Q: A glutamate stands out on this helical site of FliS, a bacterial flagellar export chaperone, as a charge beside a largely hydrophobic patch. Here are the target and a nanobody designed against it, each numbered sequentially along its chain.

Target: MSNPYASSAGNAYRETEILSATPGRLVVLTFDGLLAALARARVGITMGNDDVRIAGFDKARLMLGELLAALDVERGGDIARQLSGLYVFLLSELVTLGVRPDVATLDRITGIVRELRDAFHQIADTPRREVA

Starting nanobody: QVQLQESGGGLVQAGGSLRLSCAASGTIFAPFKMGWYRQAPGKERELVAGIALLGGTKYADSVKSRFTISRDNAKNTVYLQMNSLKPEDTAVYYCAARLLVDPDKLYWGQGTQVTVSS

Backbone model:
Amino acid sequence: MSNPYASSAGNAYRETEILSATPGRLVVLTFDGLLAALARARVGITMGNDDVRIAGFDKARLMLGELLAALDVERGGDIARQLSGLYVFLLSELVTLGVRPDVATLDRITGIVRELRDAFHQIADTPRREVA
Amino acid sequence: QVQLQESGGGLVQAGGSLRLSCAASGTIFAPFKMGWYRQAPGKERELVAGIALLGGTKYADSVKSRFTISRDNAKNTVYLQMNSLKPEDTAVYYCAARLLVDPDKLYWGQGTQVTVSS
Repeated sequence: MSNPYASSAGNAYRETEILSATPGRLVVLTFDGLLAALARARVGITMGNDDVRIAGFDKARLMLGELLAALDVERGGDIARQLSGLYVFLLSELVTLGVRPDVATLDRITGIVRELRDAFHQIADTPRREVA
Repeated sequence: QVQLQESGGGLVQAGGSLRLSCAASGTIFAPFKMGWYRQAPGKERELVAGIALLGGTKYADSVKSRFTISRDNAKNTVYLQMNSLKPEDTAVYYCAARLLVDPDKLYWGQGTQVTVSS
């Protein structure tokens, strides 16, 4: 007998966020998913568990691809082009980490992602001209 | 290697205005944060204003409402509009930049002199 109610609290939470969230809020949630995937990859590296490591990196690349696909070049103009370049750089770094895992490099990439996430979080919560 | 080139400094009467410019070159990505510091003779260098790639700004209390920072990301250039200048604004103004991909390193320009006469 399958369990149709696994993670029902998680599903309700996501539906509430979608109904009430601004576009910036959805971007922040995607960054949080990316950070979680990087944390999973880190655990895989430190425990020597290839399946966990590969799954974490695969998810991380998927989430970063979603961020790249979500960019609105027409409204974002030069900022969107700059972010596109940064996301492509990060994707390239994740490919390299998948081939040659390195915790120090992964932590550096995670820090960069966290700074981007925090910048979008500030935009989502406050007027852009007041965020520093 | 990131290079920062300031311009727009000079001598101005109290109450006057100046606009400083700083162009960044030698980087693939626009700096994530840029800003202006100043240093008067015998004093420590202090932050004047900063601006993030995504638009957030920060100002020292002593310059709020008189100074405005802006940036043109296409040109990798930051501007400081300085209005209602006072003799105590006299200092060397330094452009500074921080790259997202190298967060521990702060890049500096060579500085531009601003002198406000009474």

How do they meet?

A: That glutamate, the target's Glu115, forms a salt bridge with the nanobody's Arg98 in CDR3. In the same loop, Leu100 nestles among target Leu86, Ile112, Glu115 and Leu116, and Val101 meets target Phe89. CDR1 contributes Phe29, Ala30 and Phe32, and CDR2 contributes Leu54. These structures are computed rather than measured, as is every verdict on whether a mutation strengthens, weakens or maintains binding.

Q: What happens with p.Leu54Gln and p.Gly56Phe together in CDR2?

A: The pair is predicted to impair binding severely. Leu54 originally lies against target Ala119, Phe120 and Ile123, while Gly56 has no consistent partner. The variant cannot be placed reliably, and this comparison cannot separate the polar amide from the added ring.

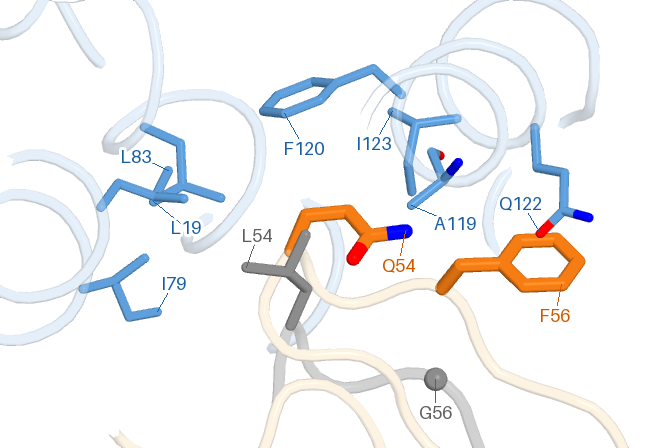
Mutations p.Leu54Gln and p.Gly56Phe near target Ala119, Phe120 and Ile123, with old side chains gray, new ones orange and target residues blue. In every panel, a dashed line is a polar contact in that particular model; some don't hold up in repeat predictions, and the text doesn't count them.

Q: And p.Leu54Gln alone?

A: It also scores far below the starting design, again without a dependable pose, so glutamine is enough to cause a large predicted loss. Its amide probably gives up hydrogen bonds to water and finds no replacements on this nonpolar patch.

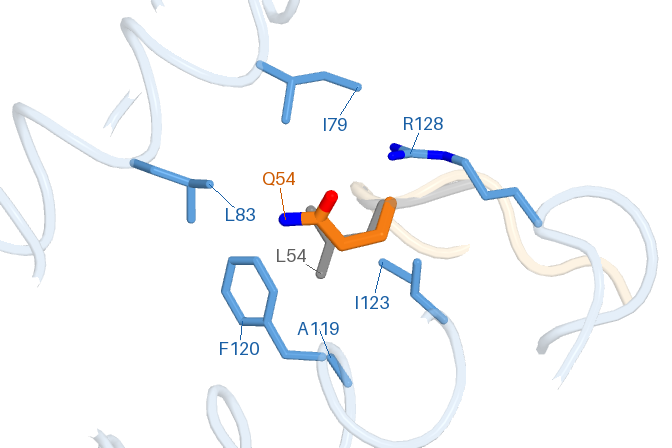
Mutation p.Leu54Gln, laid onto the earlier pose, near target Ala119, Phe120 and Ile123.

Q: What about p.Phe32Leu in CDR1?

A: This variant is predicted to bind worse. Phe32 rests on target Leu116, whereas the leucine version has no well-defined placement. Both residues are hydrophobic, so the ring's size or flat face may be what matters.

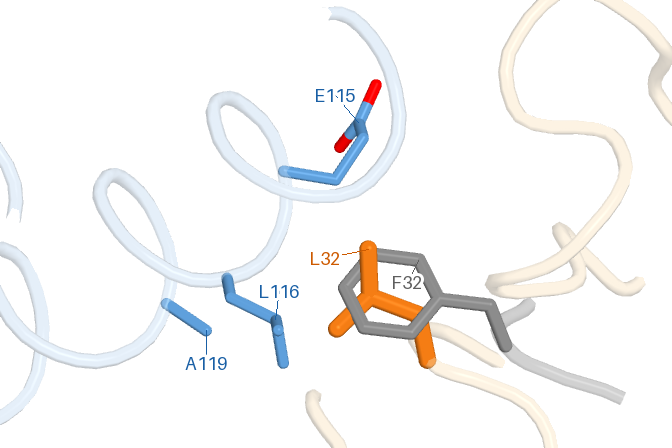
Mutation p.Phe32Leu near target Glu115, Leu116 and Ala119.

Q: Suppose p.Leu54Ser is combined with p.Arg98Leu in CDR3?

A: Together they are expected to reduce affinity sharply. Serine has little surface to offer the target patch that Leu54 covers, and leucine cannot reproduce Arg98's salt bridge to target Glu115. No trustworthy pose emerges, and either mutation could be responsible.

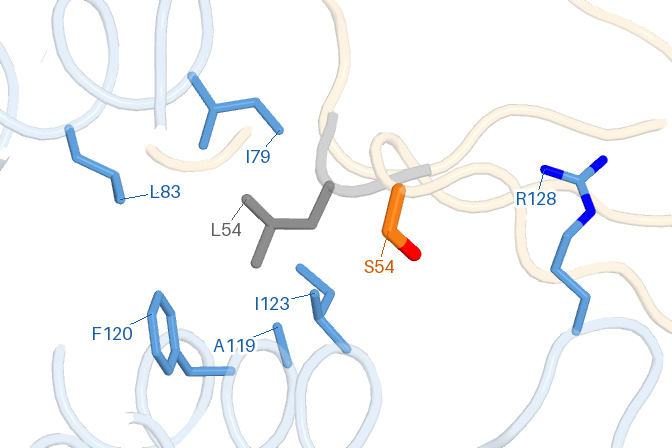
Mutation p.Leu54Ser near target Ala119, Phe120 and Ile123.

Q: How does p.Leu54Thr compare?

A: It is predicted to leave binding about the same. Thr54 keeps target Ala119 and Phe120 and trades Ile123 for Leu19. Elsewhere, the nanobody's Phe32 reaches target Ala119, its Leu53 reaches target Leu83, and its Thr57 backbone hydrogen-bonds to target Gln122. Threonine's methyl group may preserve enough nonpolar packing, with the new contacts making up the rest. The starting design remains the running best.

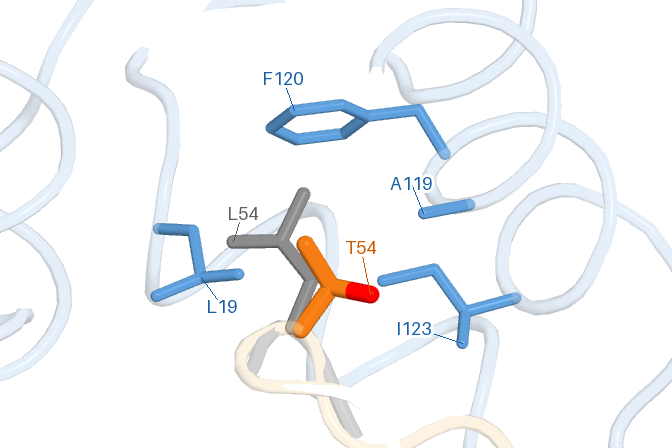
Mutation p.Leu54Thr near target Leu19, Ala119, Phe120 and Ile123, with the old binder laid onto the new pose.

Q: And next door, p.Leu53Ile?

A: That is predicted to destabilize the complex. Leu53 only grazes target Ile79, and the variant's pose is uncertain, so contacts explain little. Branching closer to the backbone might disturb the shape of CDR2.

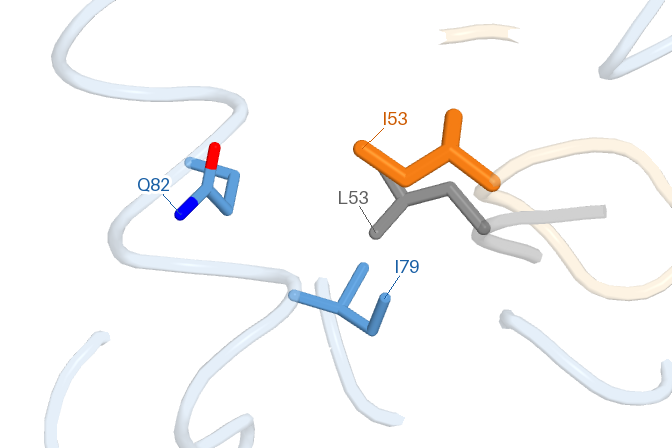
Mutation p.Leu53Ile near target Ile79 and Gln82.

Q: What does p.Leu100Phe do in CDR3?

A: It scores below the running best. Leu100 fits among target Leu86, Ile112, Glu115 and Leu116, but with phenylalanine no convincing arrangement appears. A rigid ring may suit that hollow less well than a compact, branched chain.

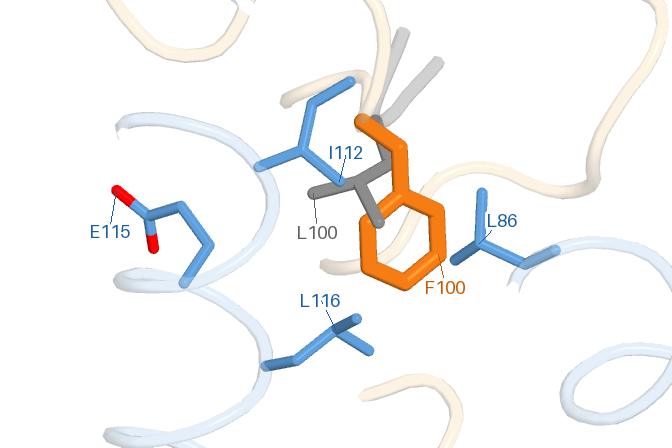
Mutation p.Leu100Phe near target Leu86, Ile112, Glu115 and Leu116.

Q: Back in CDR2, what about p.Gly55Thr?

A: Predicted affinity is essentially unchanged. Gly55 merely brushes target Arg129, while Thr55 lies against target Ala119 and Gln122. The nanobody's Asn73 gains a hydrogen bond to target Asp78, and its Leu54 exchanges target Ile123 for Leu83. Gains and losses may cancel, and the mutation is not kept.

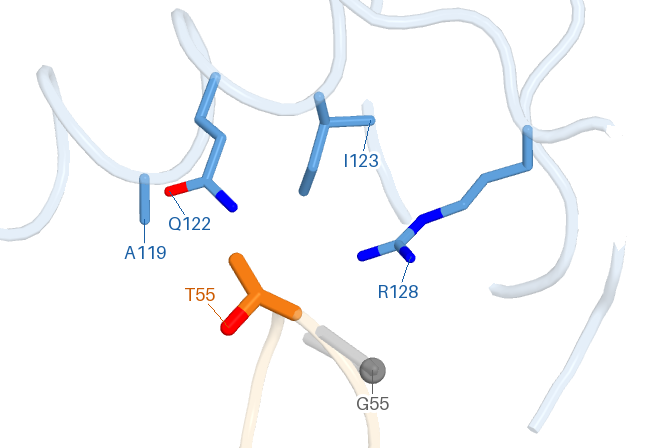
Mutation p.Gly55Thr near target Ala119, Gln122 and Ile123.

Q: How does p.Ala30Arg in CDR1 fare?

A: It scores level with the running best. Arg30 retains alanine's packing and backbone hydrogen bond with target Gln82 and adds a salt bridge to target Asp78; the nanobody's Leu54 also gains target Leu83. Surface salt bridges compete with water, which could explain the lack of benefit. Ala30 stays.

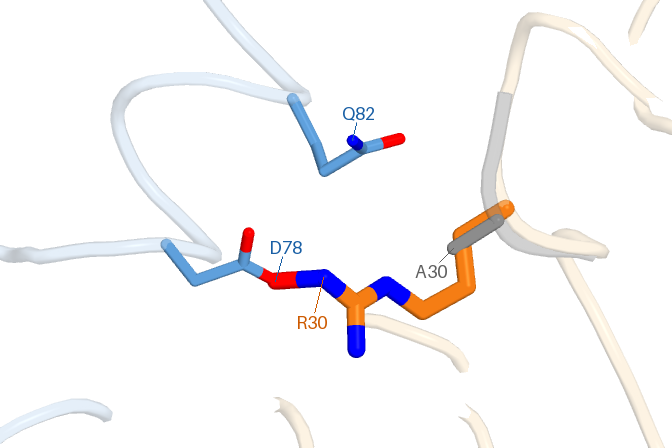
Mutation p.Ala30Arg near target Asp78 and Gln82, with the old binder laid onto the new pose.

Q: And p.Thr57Ser in CDR2?

A: It is predicted to improve binding and becomes the running best. Neither threonine nor serine holds a lasting contact with the target. The nanobody's Leu54 gains target Leu83, but it does so in variants with no advantage too, so the contacts leave this result unexplained.

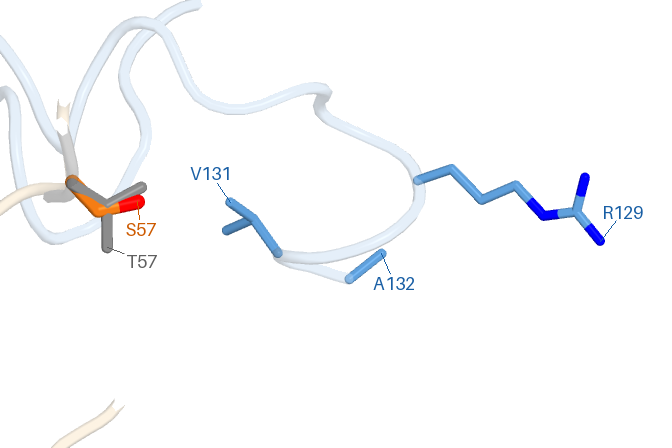
Mutation p.Thr57Ser near target Arg129, Val131 and Ala132.

Q: With Ser57 in place, what does p.Phe29Tyr do in CDR1?

A: The variant is predicted to bind worse. Phe29 here spans target Gly85, Leu86 and Phe89, while Tyr29 holds only Phe89. New contacts from the nanobody's Leu54 to target Ala9 and its Pro103 to target Arg108 do not appear to compensate. In this setting, the hydroxyl may keep the ring from lying close to the helix.

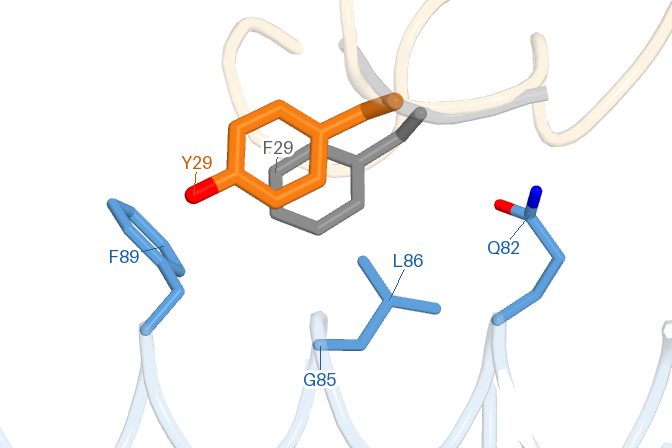
Mutation p.Phe29Tyr near target Gly85, Leu86 and Phe89.

Q: What about p.Phe32Asn?

A: Asparagine is expected to reduce affinity. Phe32 now presses against target Glu115 and Leu116, whereas Asn32 offers only a hydrogen bond to Glu115. The nanobody repositions, and its Leu54 loses target Leu83. One polar bond seems a poor exchange for the ring's broad surface.

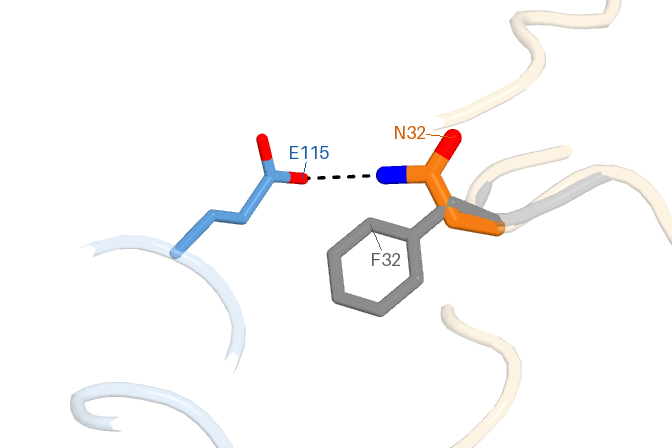
Mutation p.Phe32Asn near target Glu115, with the old binder laid onto the new pose.

Q: And p.Leu100Trp?

A: This mutation is predicted to impair binding. Trp100 keeps target Leu86, Glu115 and Leu116 but loses Ile112. The pose moves, and the nanobody's Ala30 stops packing against target Gln82. As with phenylalanine, the likely problem is too much bulk for the hollow.

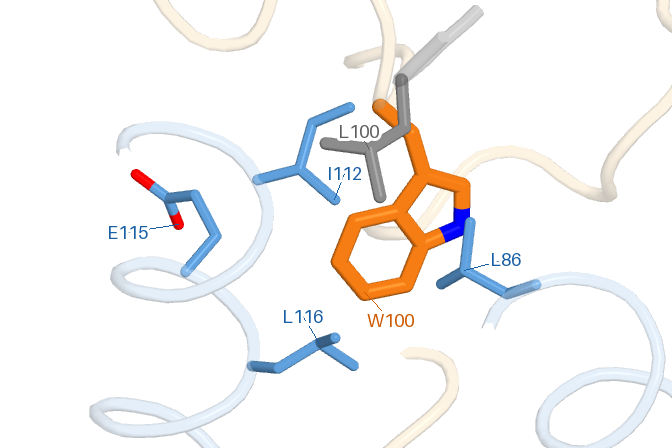
Mutation p.Leu100Trp near target Leu86, Ile112, Glu115 and Leu116.

Q: What happens with p.Phe32Trp?

A: It is predicted to stabilize the complex, and it joins Ser57 in the running best. Trp32 preserves the packing on target Glu115 and Leu116, extends to Ala119 and hydrogen-bonds to Glu115, presumably through its indole NH. The pose adjusts, and the nanobody's Leu54 lets go of target Leu83. Tryptophan seems to combine a wide aromatic face, which leucine and asparagine lack, with a hydrogen bond that phenylalanine cannot donate.

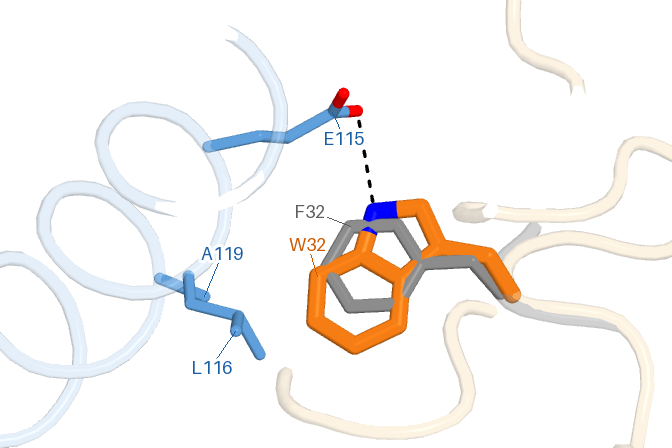
Mutation p.Phe32Trp near target Glu115, Leu116 and Ala119.

Q: How does p.Phe29Tyr behave alongside Trp32?

A: This time it scores about even with the running best. Of phenylalanine's partners on the target, Tyr29 keeps Leu86 and Phe89 and loses only Gly85. The pose adopted with Trp32 may accommodate the hydroxyl more easily, so a mutation's cost can depend on its neighbors. Phe29 stays.

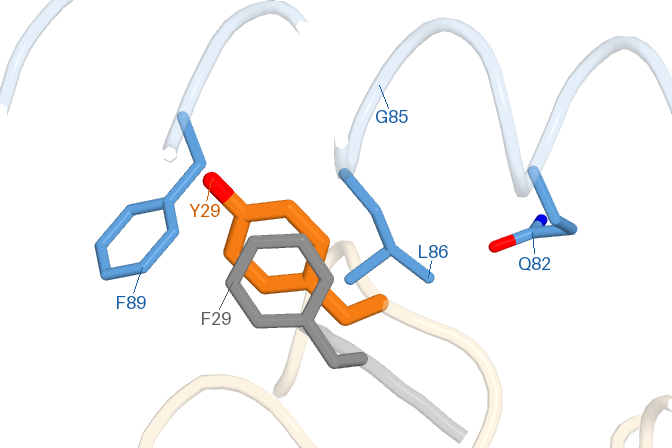
Mutation p.Phe29Tyr near target Gln82, Gly85, Leu86 and Phe89.

Q: What about p.Gly56His in CDR2?

A: Binding is predicted to hold steady. Gly56 only skims target Asn3 and Pro4, while His56 leans on target Gln122. However, the nanobody moves and its Leu54 loses target Phe120, perhaps offsetting the new contact. The running best keeps its glycine.

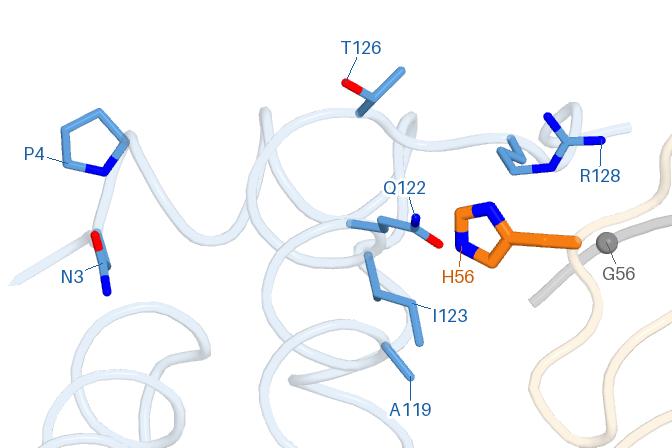
Mutation p.Gly56His near target Asn3, Pro4 and Gln122.

Q: And p.Val101Ile with p.Asp102Glu in CDR3?

A: The pair is expected to enhance affinity and is carried forward. Ile101 meets target Phe89 just as valine does, and neither acidic residue at nanobody position 102 has a regular partner. Isoleucine's extra carbon might fit the ring more snugly, but the contacts show no difference, and neither mutation can be credited alone.

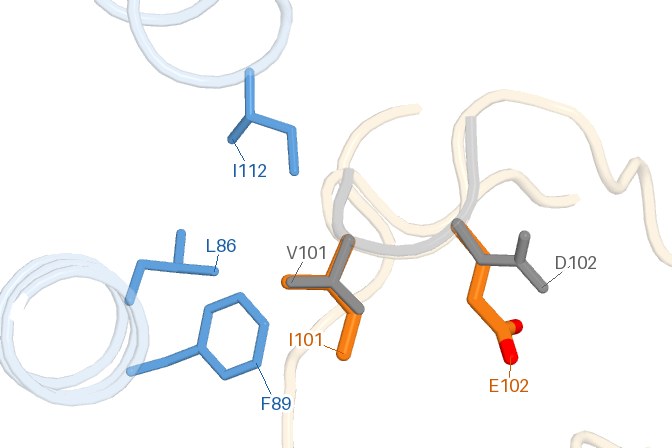
Mutations p.Val101Ile and p.Asp102Glu near target Leu86, Phe89 and Ile112.

Q: Which design comes out best overall?

A: The one carrying p.Phe32Trp, p.Thr57Ser, p.Val101Ile and p.Asp102Glu. It is predicted to bind far better than the starting nanobody, although its modelled interface is only moderately certain.

Final nanobody: QVQLQESGGGLVQAGGSLRLSCAASGTIFAPWKMGWYRQAPGKERELVAGIALLGGSKYADSVKSRFTISRDNAKNTVYLQMNSLKPEDTAVYYCAARLLIEPDKLYWGQGTQVTVSS

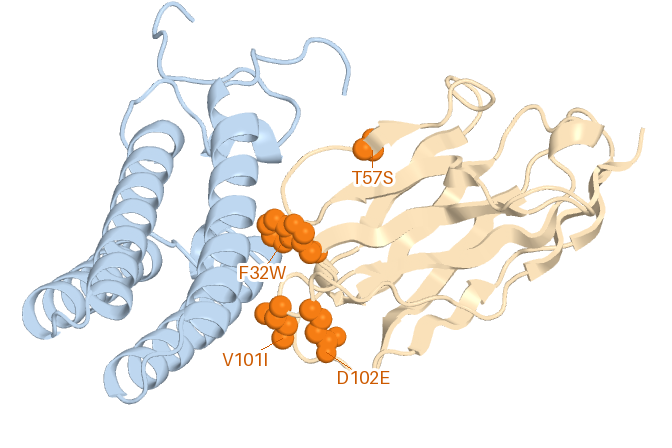
The whole final complex, with the target pale blue, the nanobody pale orange and side chains that differ from the start as orange spheres.

Q: What does this target want from a binder?

A: The predictions favor nonpolar side chains matched in shape to each part of the helical surface. Nanobody position 32 does best with tryptophan, which covers target Leu116 and Ala119 while hydrogen-bonding to Glu115. Position 100 suits leucine, in the hollow by target Leu86, Ile112 and Leu116. Position 54 suits leucine against target Ala119, Phe120 and Ile123, with threonine tolerated. Phe29 is the safer ring over target Gly85, Leu86 and Phe89, and Ile101 supplies aliphatic packing against Phe89.

Around this core, the favored design retains Arg98's salt bridge to target Glu115 and backbone hydrogen bonds from Ala30 to target Gln82 and from framework Ala74 to target Asp78, though their individual worth is not isolated. It also carries Ser57 and Glu102, neither a direct anchor.

The predictions argue against glutamine at nanobody position 54, isoleucine at 53, leucine or asparagine at 32, and large aromatic rings at 100. Extra contacts from positions 30, 55 and 56 bring no computed gain, so a close fit in the core appears to matter more than additions around its edge.